# A nanobody on a fimbrial protein: greasy patches among charged neighbours

## The site and the starting contacts

Our target is a fimbrial protein from Enterobacterales, a building block of the hairlike fibres that bacteria use to attach to surfaces. The chemical problem is easy to state. The site offers greasy side chains to pack against, but they sit among charged residues and exposed loop backbone, so a binder has to satisfy both kinds of surface at once.

The target, as modelled, reads: MKQITASAIAMSLLVLANSATANTGQVEFIGAVTDQTCNIYPEVGGLIKSTIDLGTMKTDGTGAQEVNFKLVPDTQECLEKTSASVGWQSAGFNAAGLANMKGDATGAAIELIAVNSKSANEKVTFNKQNIEFENASGIGAFEFKTKMVKSGTAAATPGTVIATASYAVAYK

The nanobody we start from reads: QVQLQESGGGLVQAGGSLRLSCVASGRTDSIIQMVWFRQAPGKERKFVAAIGGVFTEYAESVKGRFTISRDNAKNTVHLQMNSLKPEDTAVYYCHSLERGTMEEYWGKGTQVTVSS

Predicted complex (target, then binder):
Amino acid sequence: MKQITASAIAMSLLVLANSATANTGQVEFIGAVTDQTCNIYPEVGGLIKSTIDLGTMKTDGTGAQEVNFKLVPDTQECLEKTSASVGWQSAGFNAAGLANMKGDATGAAIELIAVNSKSANEKVTFNKQNIEFENASGIGAFEFKTKMVKSGTAAATPGTVIATASYAVAYK
Amino acid sequence: QVQLQESGGGLVQAGGSLRLSCVASGRTDSIIQMVWFRQAPGKERKFVAAIGGVFTEYAESVKGRFTISRDNAKNTVHLQMNSLKPEDTAVYYCHSLERGTMEEYWGKGTQVTVSS
């Protein structure tokens, strides 16, 4: 698919045109069936934020900064729960992690790793978007680390990296 | 609108204790997080401790010595500071984050001075 369309508008336009997919679209759904409800907020460096600044990475994949963040519950009942799932959803998930959905860099993705999950340091990818947490002393916060990575062997191209993902927490 | 008022600062000897308070007024039911920052002379403002509904966070430099707590009935957040060191000397600011708008509010600060 790629090579041909690549330069060739040929056709693609083909594909571009692409045009093989008129009258279709995609809707994604996320939710939770849970034993306990509460608000769950992303937290970076002790501060609740909805944007995680990944800094910069060189086109050869060096210099990327790893950022730790948490999803934190706002009630004692949720804080003390010992079993939960965190489901992540984005149209951008692929084998490397979360694709650069809206930025103009190519060859870069965002790696997302669950740190204190049942299987420690578990990557979130399109193959496993539901991450299990279990701790008999209470899970507390759901801990993650994230950074930009190259998504292939070739150098990335310069540009911005912008992506989003949704999460849902189900306490069991 | 949220207004924040700090109190409890002062001069204390190294090894001593202080308890800071931050009273919130206005639309306090919309606050999702209360945070203490501090700023030493000539330095950038730095995170000290935070409390959301119940979840607390501490800067590494204060873990085990400082405790943040929240009294919802009085719309007050406290910072209990024990085993104070001269490097804890700073103006301490209270900060809050509002649900929905994500607006940030700051108090005027309270001076803490720890003498050696």

Residues are numbered sequentially along each chain. Structures and outcomes alike are computed, with a model's interface score standing in for binding; nothing here is measured.

Look first at the starting pose. On the target, Leu47 and Ile48 sit in a loop. The binder's Val35, Phe37 and Phe47 pack on Leu47, while its Ile32 and Leu97 pack on Ile48. Binder Gln33, in CDR1, hydrogen-bonds to the backbone of Gly46 and Ile48. Across the way, CDR2 brings Val54, Phe55 and Glu57 towards the target's Glu43, Lys70, Val72 and Leu79. Each variant below is compared with the template, meaning the best design so far.

## CDR2 opposite Glu43 and Lys70

The first variant carries E57I, in CDR2. It is predicted to weaken binding severely, so the template stays as it is. In the template, Glu57 forms a salt bridge with the target's Lys70 and packs on Glu43 and Gly46, although its negative charge also sits close to that of Glu43. With Ile57 the model finds no placement it trusts, so there are no new contacts to read. A likely reason is that Ile gives up the charge that answers Lys70 and offers only a modest greasy surface in return.

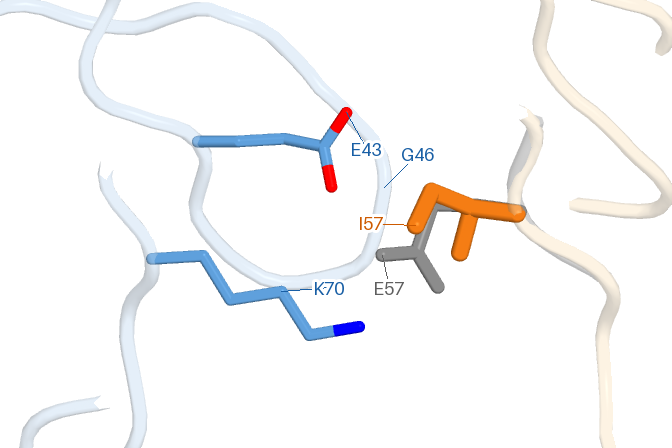
E57I laid onto the earlier design's pose, with the old side chain gray, the new one orange, and the target's Glu43, Gly46 and Lys70 blue. In every panel, a dashed line is a polar contact in that particular model; the text follows the consensus of the predictions, so the two can differ.

Two positions back in the same loop, the next variant makes the substitution F55I. It scores above the template and becomes the new one. Phe55 spreads over the target's Glu43, Lys70, Val72, Leu79 and Ala141; Ile55 keeps only Val72 and Leu79. Fewer contacts, then, but a better predicted result. Perhaps the smaller aliphatic side chain suits these two greasy residues without covering charged ones. Nearby, Val54 gains packing on Asp74, while Ile32 loses its packing on Ile48.

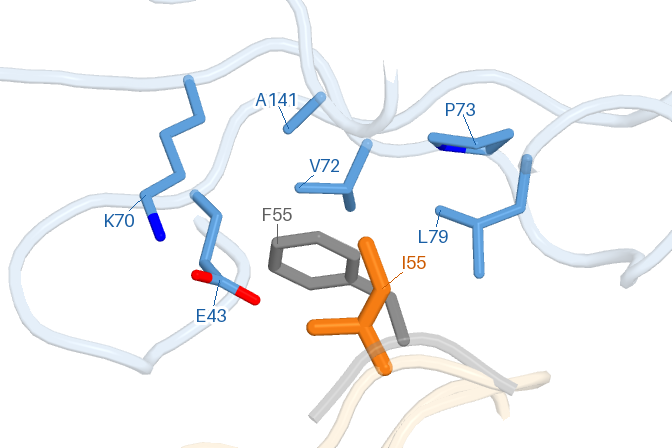
F55I beside the target's Glu43, Lys70, Val72, Pro73, Leu79 and Ala141.

## CDR1, CDR2 and CDR3 around Tyr41 and Ile48

Now a pair, I32L in CDR1 and G52F in CDR2. The predicted effect is close to nil, and the template is kept. Leu32 packs on the target's Tyr41, just as Ile32 does. Gly52 has no steady contact, whereas Phe52 reaches Tyr41, Ile48, Val72 and Asp74. Against that, Val54 loses its packing on Asp74 and Met102 loses Lys49. The contacts don't tell us why so much new surface brings no predicted gain.

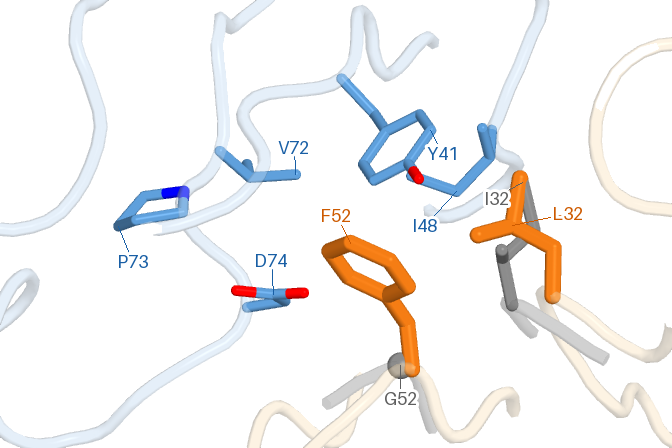
G52F and I32L beside the target's Tyr41, Ile48, Val72, Pro73 and Asp74.

G52F returns in the next variant, this time with M102W in CDR3. Again the score is level with the template, which carries on unchanged. Phe52 makes the contacts we have just seen and adds Pro73. Met102 packs on the target's Lys49 and Ser50; Trp102 keeps both and adds Tyr41 and Ile48. Elsewhere there is some trading: Phe47 loses Gly46 and Glu57 loses its packing on Glu43, while Ile32 regains Ile48. Those losses may offset the new aromatic surface, but that is only an inference.

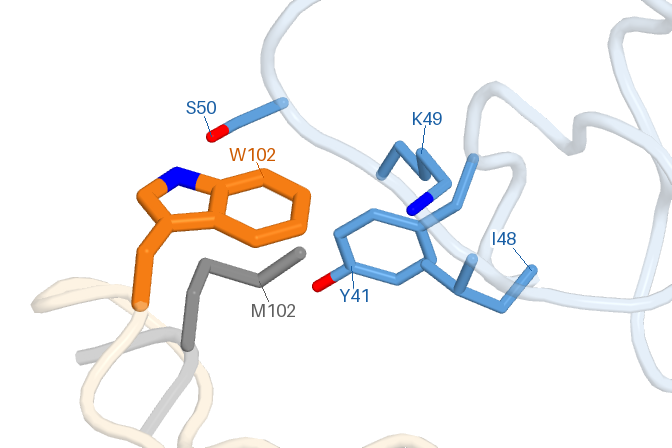
M102W beside the target's Tyr41, Ile48, Lys49 and Ser50.

## All three loops around Gly46 to Ile48

The next variant combines Q33W in CDR1 with R99T and M102Y in CDR3. It falls far below the template in the computed ranking, and none of the three is carried forward. In the template, Gln33 hydrogen-bonds to the backbone of the target's Gly46 and Ile48 and packs on Leu47 and Ile48. Arg99 hydrogen-bonds to Tyr41, and Met102 rests on Lys49 and Ser50. The model gives no reliable pose for the variant. Trp is a poor stand-in for the polar amide of Gln, which may be part of the trouble, but the three substitutions cannot be separated.

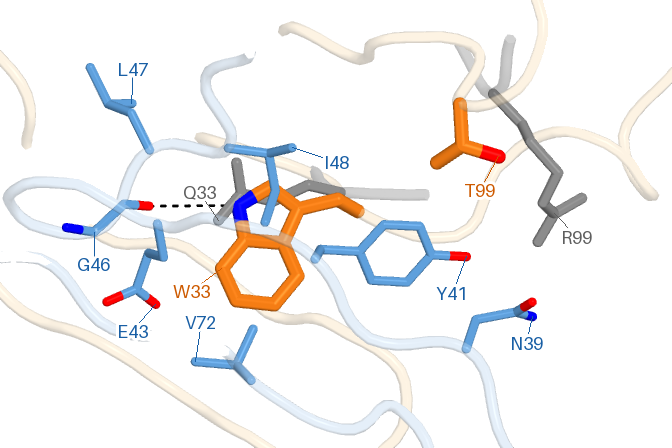
Q33W and R99T beside the target's Asn39, Tyr41, Glu43, Gly46, Leu47, Ile48 and Val72.

I32Y and E57N come next, one in CDR1 and one in CDR2. The pair is predicted to weaken binding by a wide margin, and the template stands. Ile32 packs on the target's Tyr41, and Glu57 has its salt bridge with Lys70. Once more the model commits to no pose. Asn57 is neutral, so it cannot replace that salt bridge, though Tyr32 may be just as much to blame.

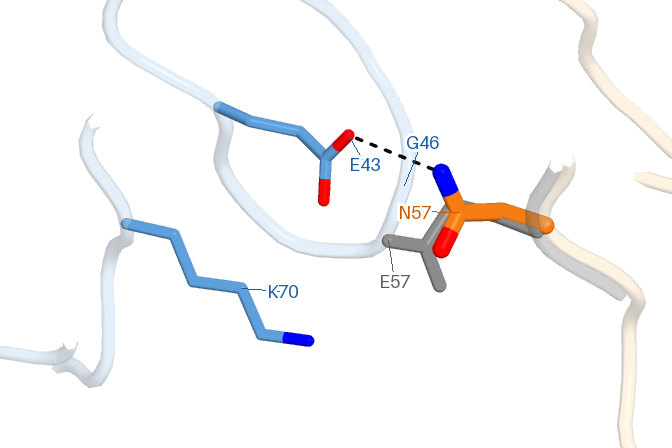
E57N beside the target's Glu43, Gly46 and Lys70.

Staying in CDR2, a variant joins G52F with E57W. It is predicted to strengthen binding, and both substitutions enter the template. Phe52 packs on the target's Asn39, Tyr41, Ile48, Val72, Pro73 and Asp74. Trp57 gives up the salt bridge with Lys70 but keeps Glu43 and Gly46 and adds Val72. Val54 now pairs with Asp74 backbone to backbone, in place of packing on it, and Ile55 loses Val72. The broad aromatic surface of Trp may repay the lost charge pairing. G52F has already appeared twice without a predicted gain, which points towards Trp57, but no variant tests it alone.

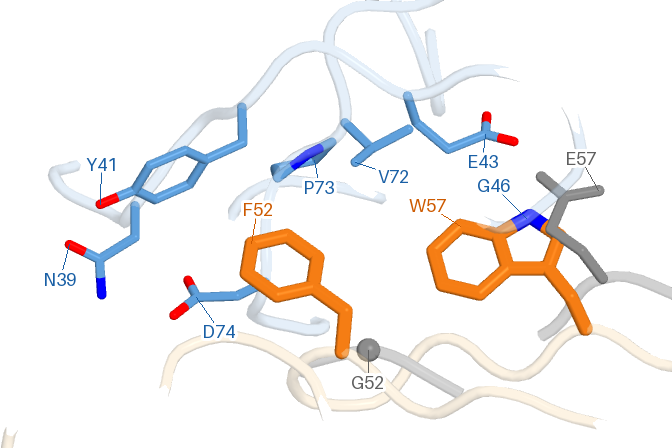
E57W and G52F beside the target's Asn39, Tyr41, Glu43, Gly46, Val72, Pro73 and Asp74.

On that template we meet Q33N together with W57K. The predicted effect is strongly negative, and neither is kept. Gln33 has its hydrogen bonds to the backbone of the target's Gly46 and Ile48, and Trp57 packs on Glu43, Gly46 and Val72. The variant yields no pose worth trusting. Asn has the same amide as Gln on a shorter side chain, so it may fail to reach the same partners; Lys57, meanwhile, removes the aromatic surface. Either could matter.

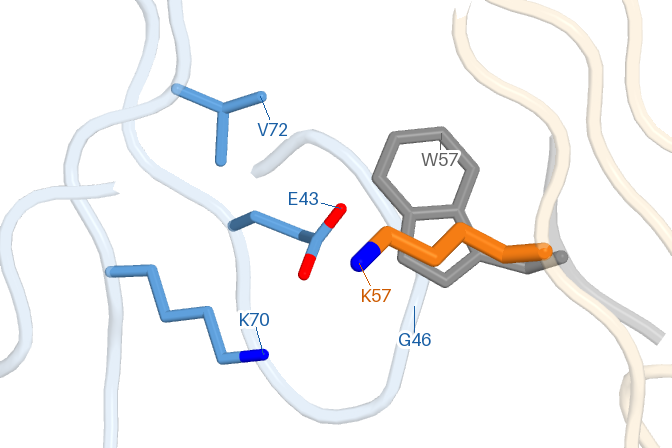
W57K beside the target's Glu43, Gly46, Lys70 and Val72.

## CDR1 and CDR3 beside Tyr41 and Lys49

Two substitutions we have met separately now come together: I32L and M102W. The variant scores above the template, and both are carried forward. Leu32 keeps the packing of Ile32 on the target's Tyr41 and Ile48. Trp102 holds on to Lys49 and Ser50 and adds Tyr41 and Ile48, while Phe52 lets go of Asn39 and Pro73. The extra aromatic surface at 102 is the clearest change and a plausible source of the gain, but Leu32 cannot be ruled out.

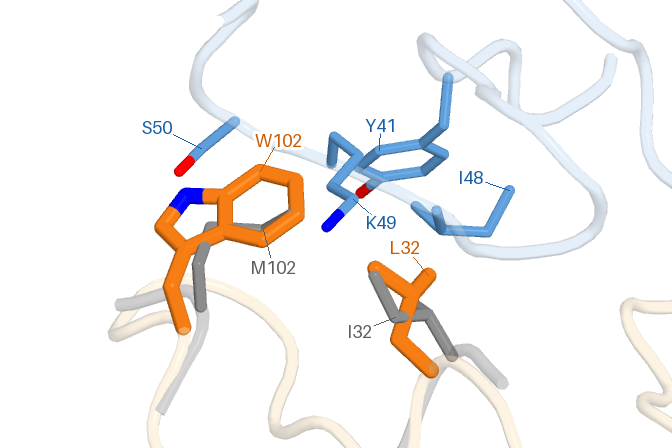
M102W and I32L beside the target's Tyr41, Ile48, Lys49 and Ser50.

## The CDR2 tip near Val72 and Asp74

Here is a trio: D29E in CDR1, I55N in CDR2 and R99K in CDR3. Binding is predicted to strengthen, and all three join the template. Residue 29 has no steady contact with the target before or after. Residue 99 does little more than graze Tyr41 as Arg, and Tyr41 and Asn39 as Lys. The visible change is at 55, where Ile packs on the target's Pro73 and Leu79, while Asn packs on Val72 and hydrogen-bonds to the backbone of Pro73. That polar contact may help, though the trio is never split.

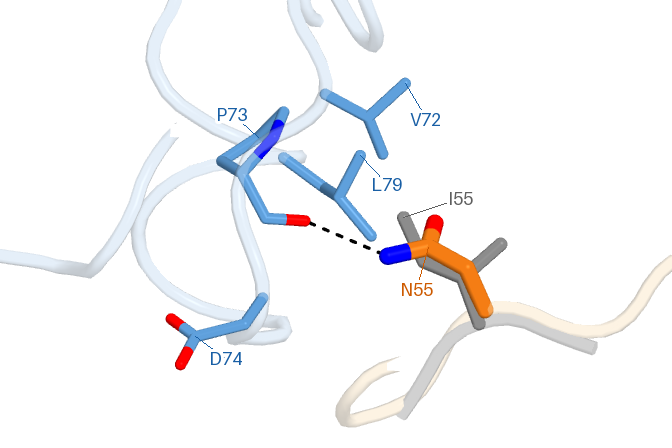
I55N beside the target's Val72, Pro73, Asp74 and Leu79.

The following variant brings L32R and V54D. It lands far below the template, which remains in place. Arg32 keeps Tyr41, now with a hydrogen bond as well, but loses Ile48. Asp54 retains the backbone pairing with the target's Asp74 and the packing on Thr75, and gains a hydrogen bond to the backbone of Gln76. It also places a negative charge close to Glu77. That repulsion may contribute, as may the loss of greasy contact at 32.

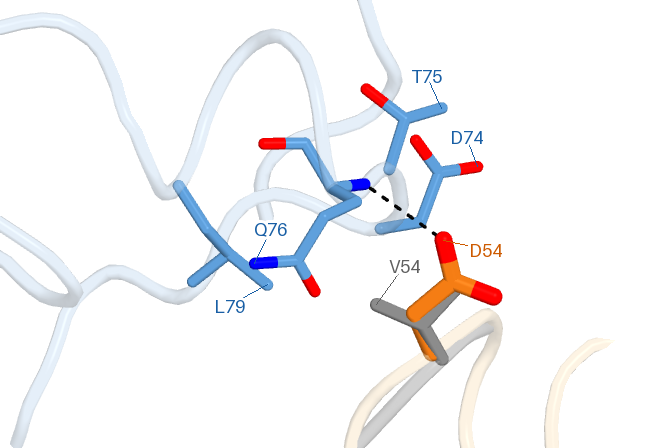
V54D beside the target's Asp74, Thr75, Gln76 and Leu79.

V35A, V54I and N55G arrive as a set, the first in CDR1 and the others in CDR2. Predicted binding drops sharply, and the template is unchanged. Val35 packs on the target's Leu47, Val54 holds Asp74 and Thr75, and Asn55 has its contacts with Val72 and Pro73. With the set in place, no dependable pose emerges. Ala and Gly both remove side-chain surface, a reasonable suspect, but the share of each substitution is unknown.

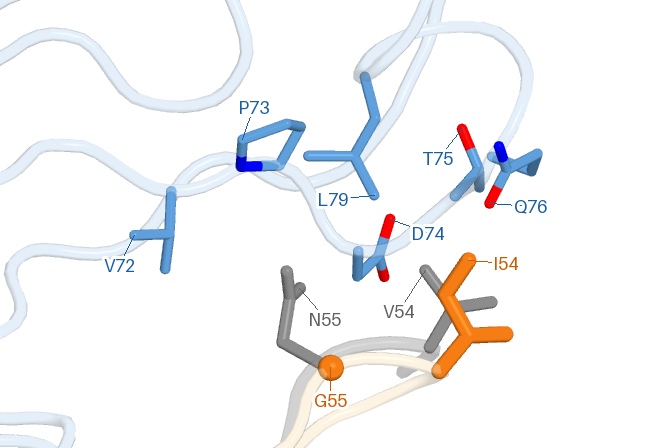
V54I and N55G beside the target's Val72, Pro73, Asp74, Thr75, Gln76 and Leu79.

## Across the face from Tyr41 to Ser50

One substitution per loop now: L32G, F52Y and L97I. The variant scores below the template, a plain loss rather than a collapse, and is set aside. Tyr52 keeps every contact of Phe52 and adds a hydrogen bond to the backbone of the target's Asn39. Ile97 still packs on Ile48, and Lys99 now packs on Tyr41. Gly32, however, has no side chain to pack with and only brushes Ile48. That makes position 32 the likeliest source of the loss, without proving it.

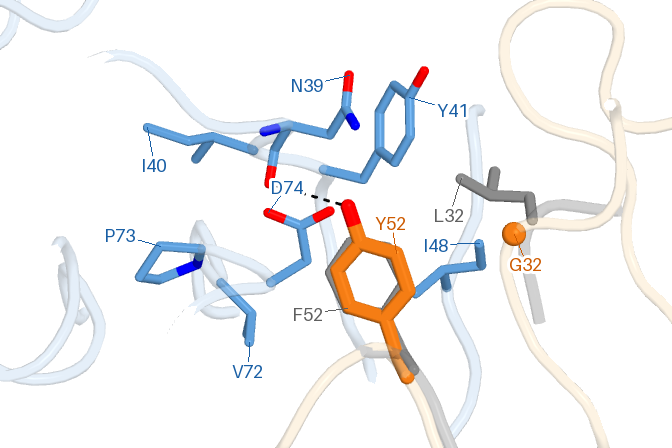
F52Y and L32G beside the target's Asn39, Ile40, Tyr41, Ile48, Val72, Pro73 and Asp74.

Next come N55F, K99W and W102E. Predicted binding weakens greatly, and the template holds. Phe55 packs on the target's Val72, Pro73 and Leu79, and Trp99 covers the stretch from Tyr41 to Ser50. Glu102 hydrogen-bonds to Ser50 and Thr51 but loses Tyr41 and Ile48. Leu32 also loses Ile48, and Val54 loses both Asp74 and Thr75. Swapping aromatic surface for a charge at 102 may hurt, yet the contact list alone does not account for so large a fall.

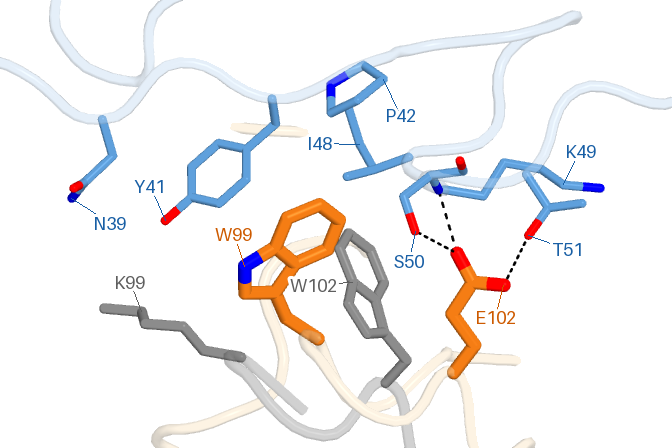
W102E and K99W beside the target's Asn39, Tyr41, Pro42, Ile48, Lys49, Ser50 and Thr51.

L32Y in CDR1 pairs with G53P in CDR2. The variant is predicted to bind far more weakly, and the template is retained. Leu32 packs on the target's Tyr41 and Ile48, while Gly53 makes only a fleeting contact with Asp74. No trustworthy pose comes back. Pro is much more rigid than Gly and may disturb the loop, but Tyr32 is an equal suspect.

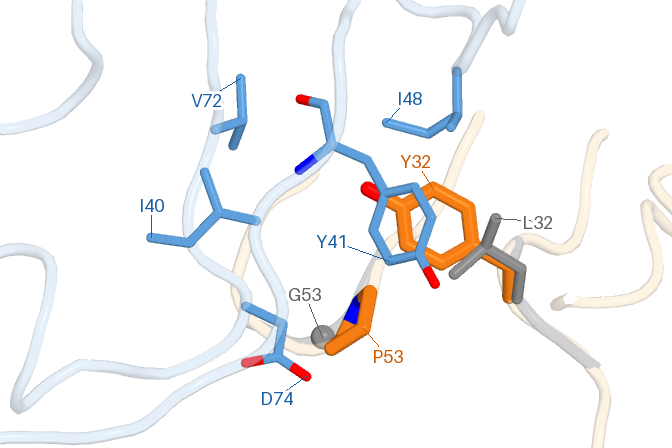
L32Y and G53P laid onto the earlier design's pose, beside the target's Ile40, Tyr41, Ile48, Val72 and Asp74.

## What this target wants from a binder

The best design overall is the template that took in D29E, I55N and R99K. It also carries I32L, G52F, E57W and M102W, and it is predicted to bind far more strongly than the start.

Its sequence reads: QVQLQESGGGLVQAGGSLRLSCVASGRTESILQMVWFRQAPGKERKFVAAIFGVNTWYAESVKGRFTISRDNAKNTVHLQMNSLKPEDTAVYYCHSLEKGTWEEYWGKGTQVTVSS

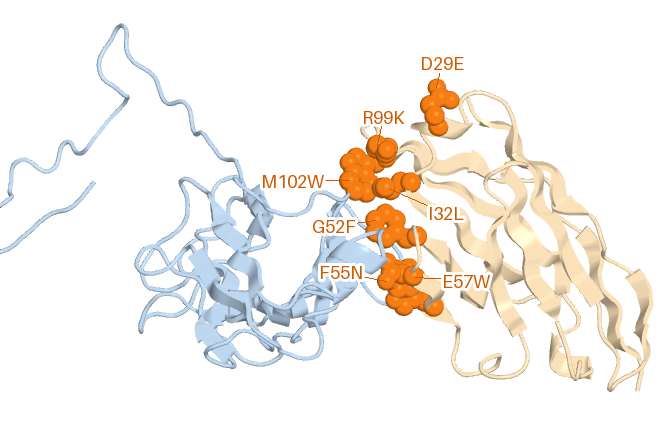
The whole final complex, target pale blue and binder pale orange, with the side chains that differ from the start as orange spheres.

What do the predictions favor? Start with the greasy centre. Binder positions 35, 37 and 47 pack on the target's Leu47, and 32 and 97 on Ile48. At 32 they favor a mid-sized aliphatic side chain: Ile and Leu both serve, while every variant with Gly, Arg or Tyr there loses, always in company with other substitutions.

Keep Gln at 33, where it hydrogen-bonds to the backbone of Gly46 and Ile48. Trp and Asn both appear in failing variants, though never alone.

Around that centre, broad aromatic side chains look favorable. Trp57 lies against Glu43, Gly46 and Val72, and also hydrogen-bonds to Glu43; Ile there fails on its own. Trp102 spans Tyr41 to Ser50, and Phe52 bridges Tyr41 and Val72. Their benefit seems to depend on the surroundings, since G52F with M102W brings no predicted gain on the earlier template.

At 55, bulk is not the answer. Replacing Phe with Ile helps by itself, and Asn arrives with a further gain, while Gly and a return to Phe appear only in losing sets. A modest side chain that can reach Val72 and the backbone of Pro73 is the safer choice.

Finally, be wary of negative charge at 54, close to Glu77, and at 102, where it displaces aromatic surface. Leave Gly53 flexible too. These cautions rest on combined substitutions, so treat them as leads to test one at a time.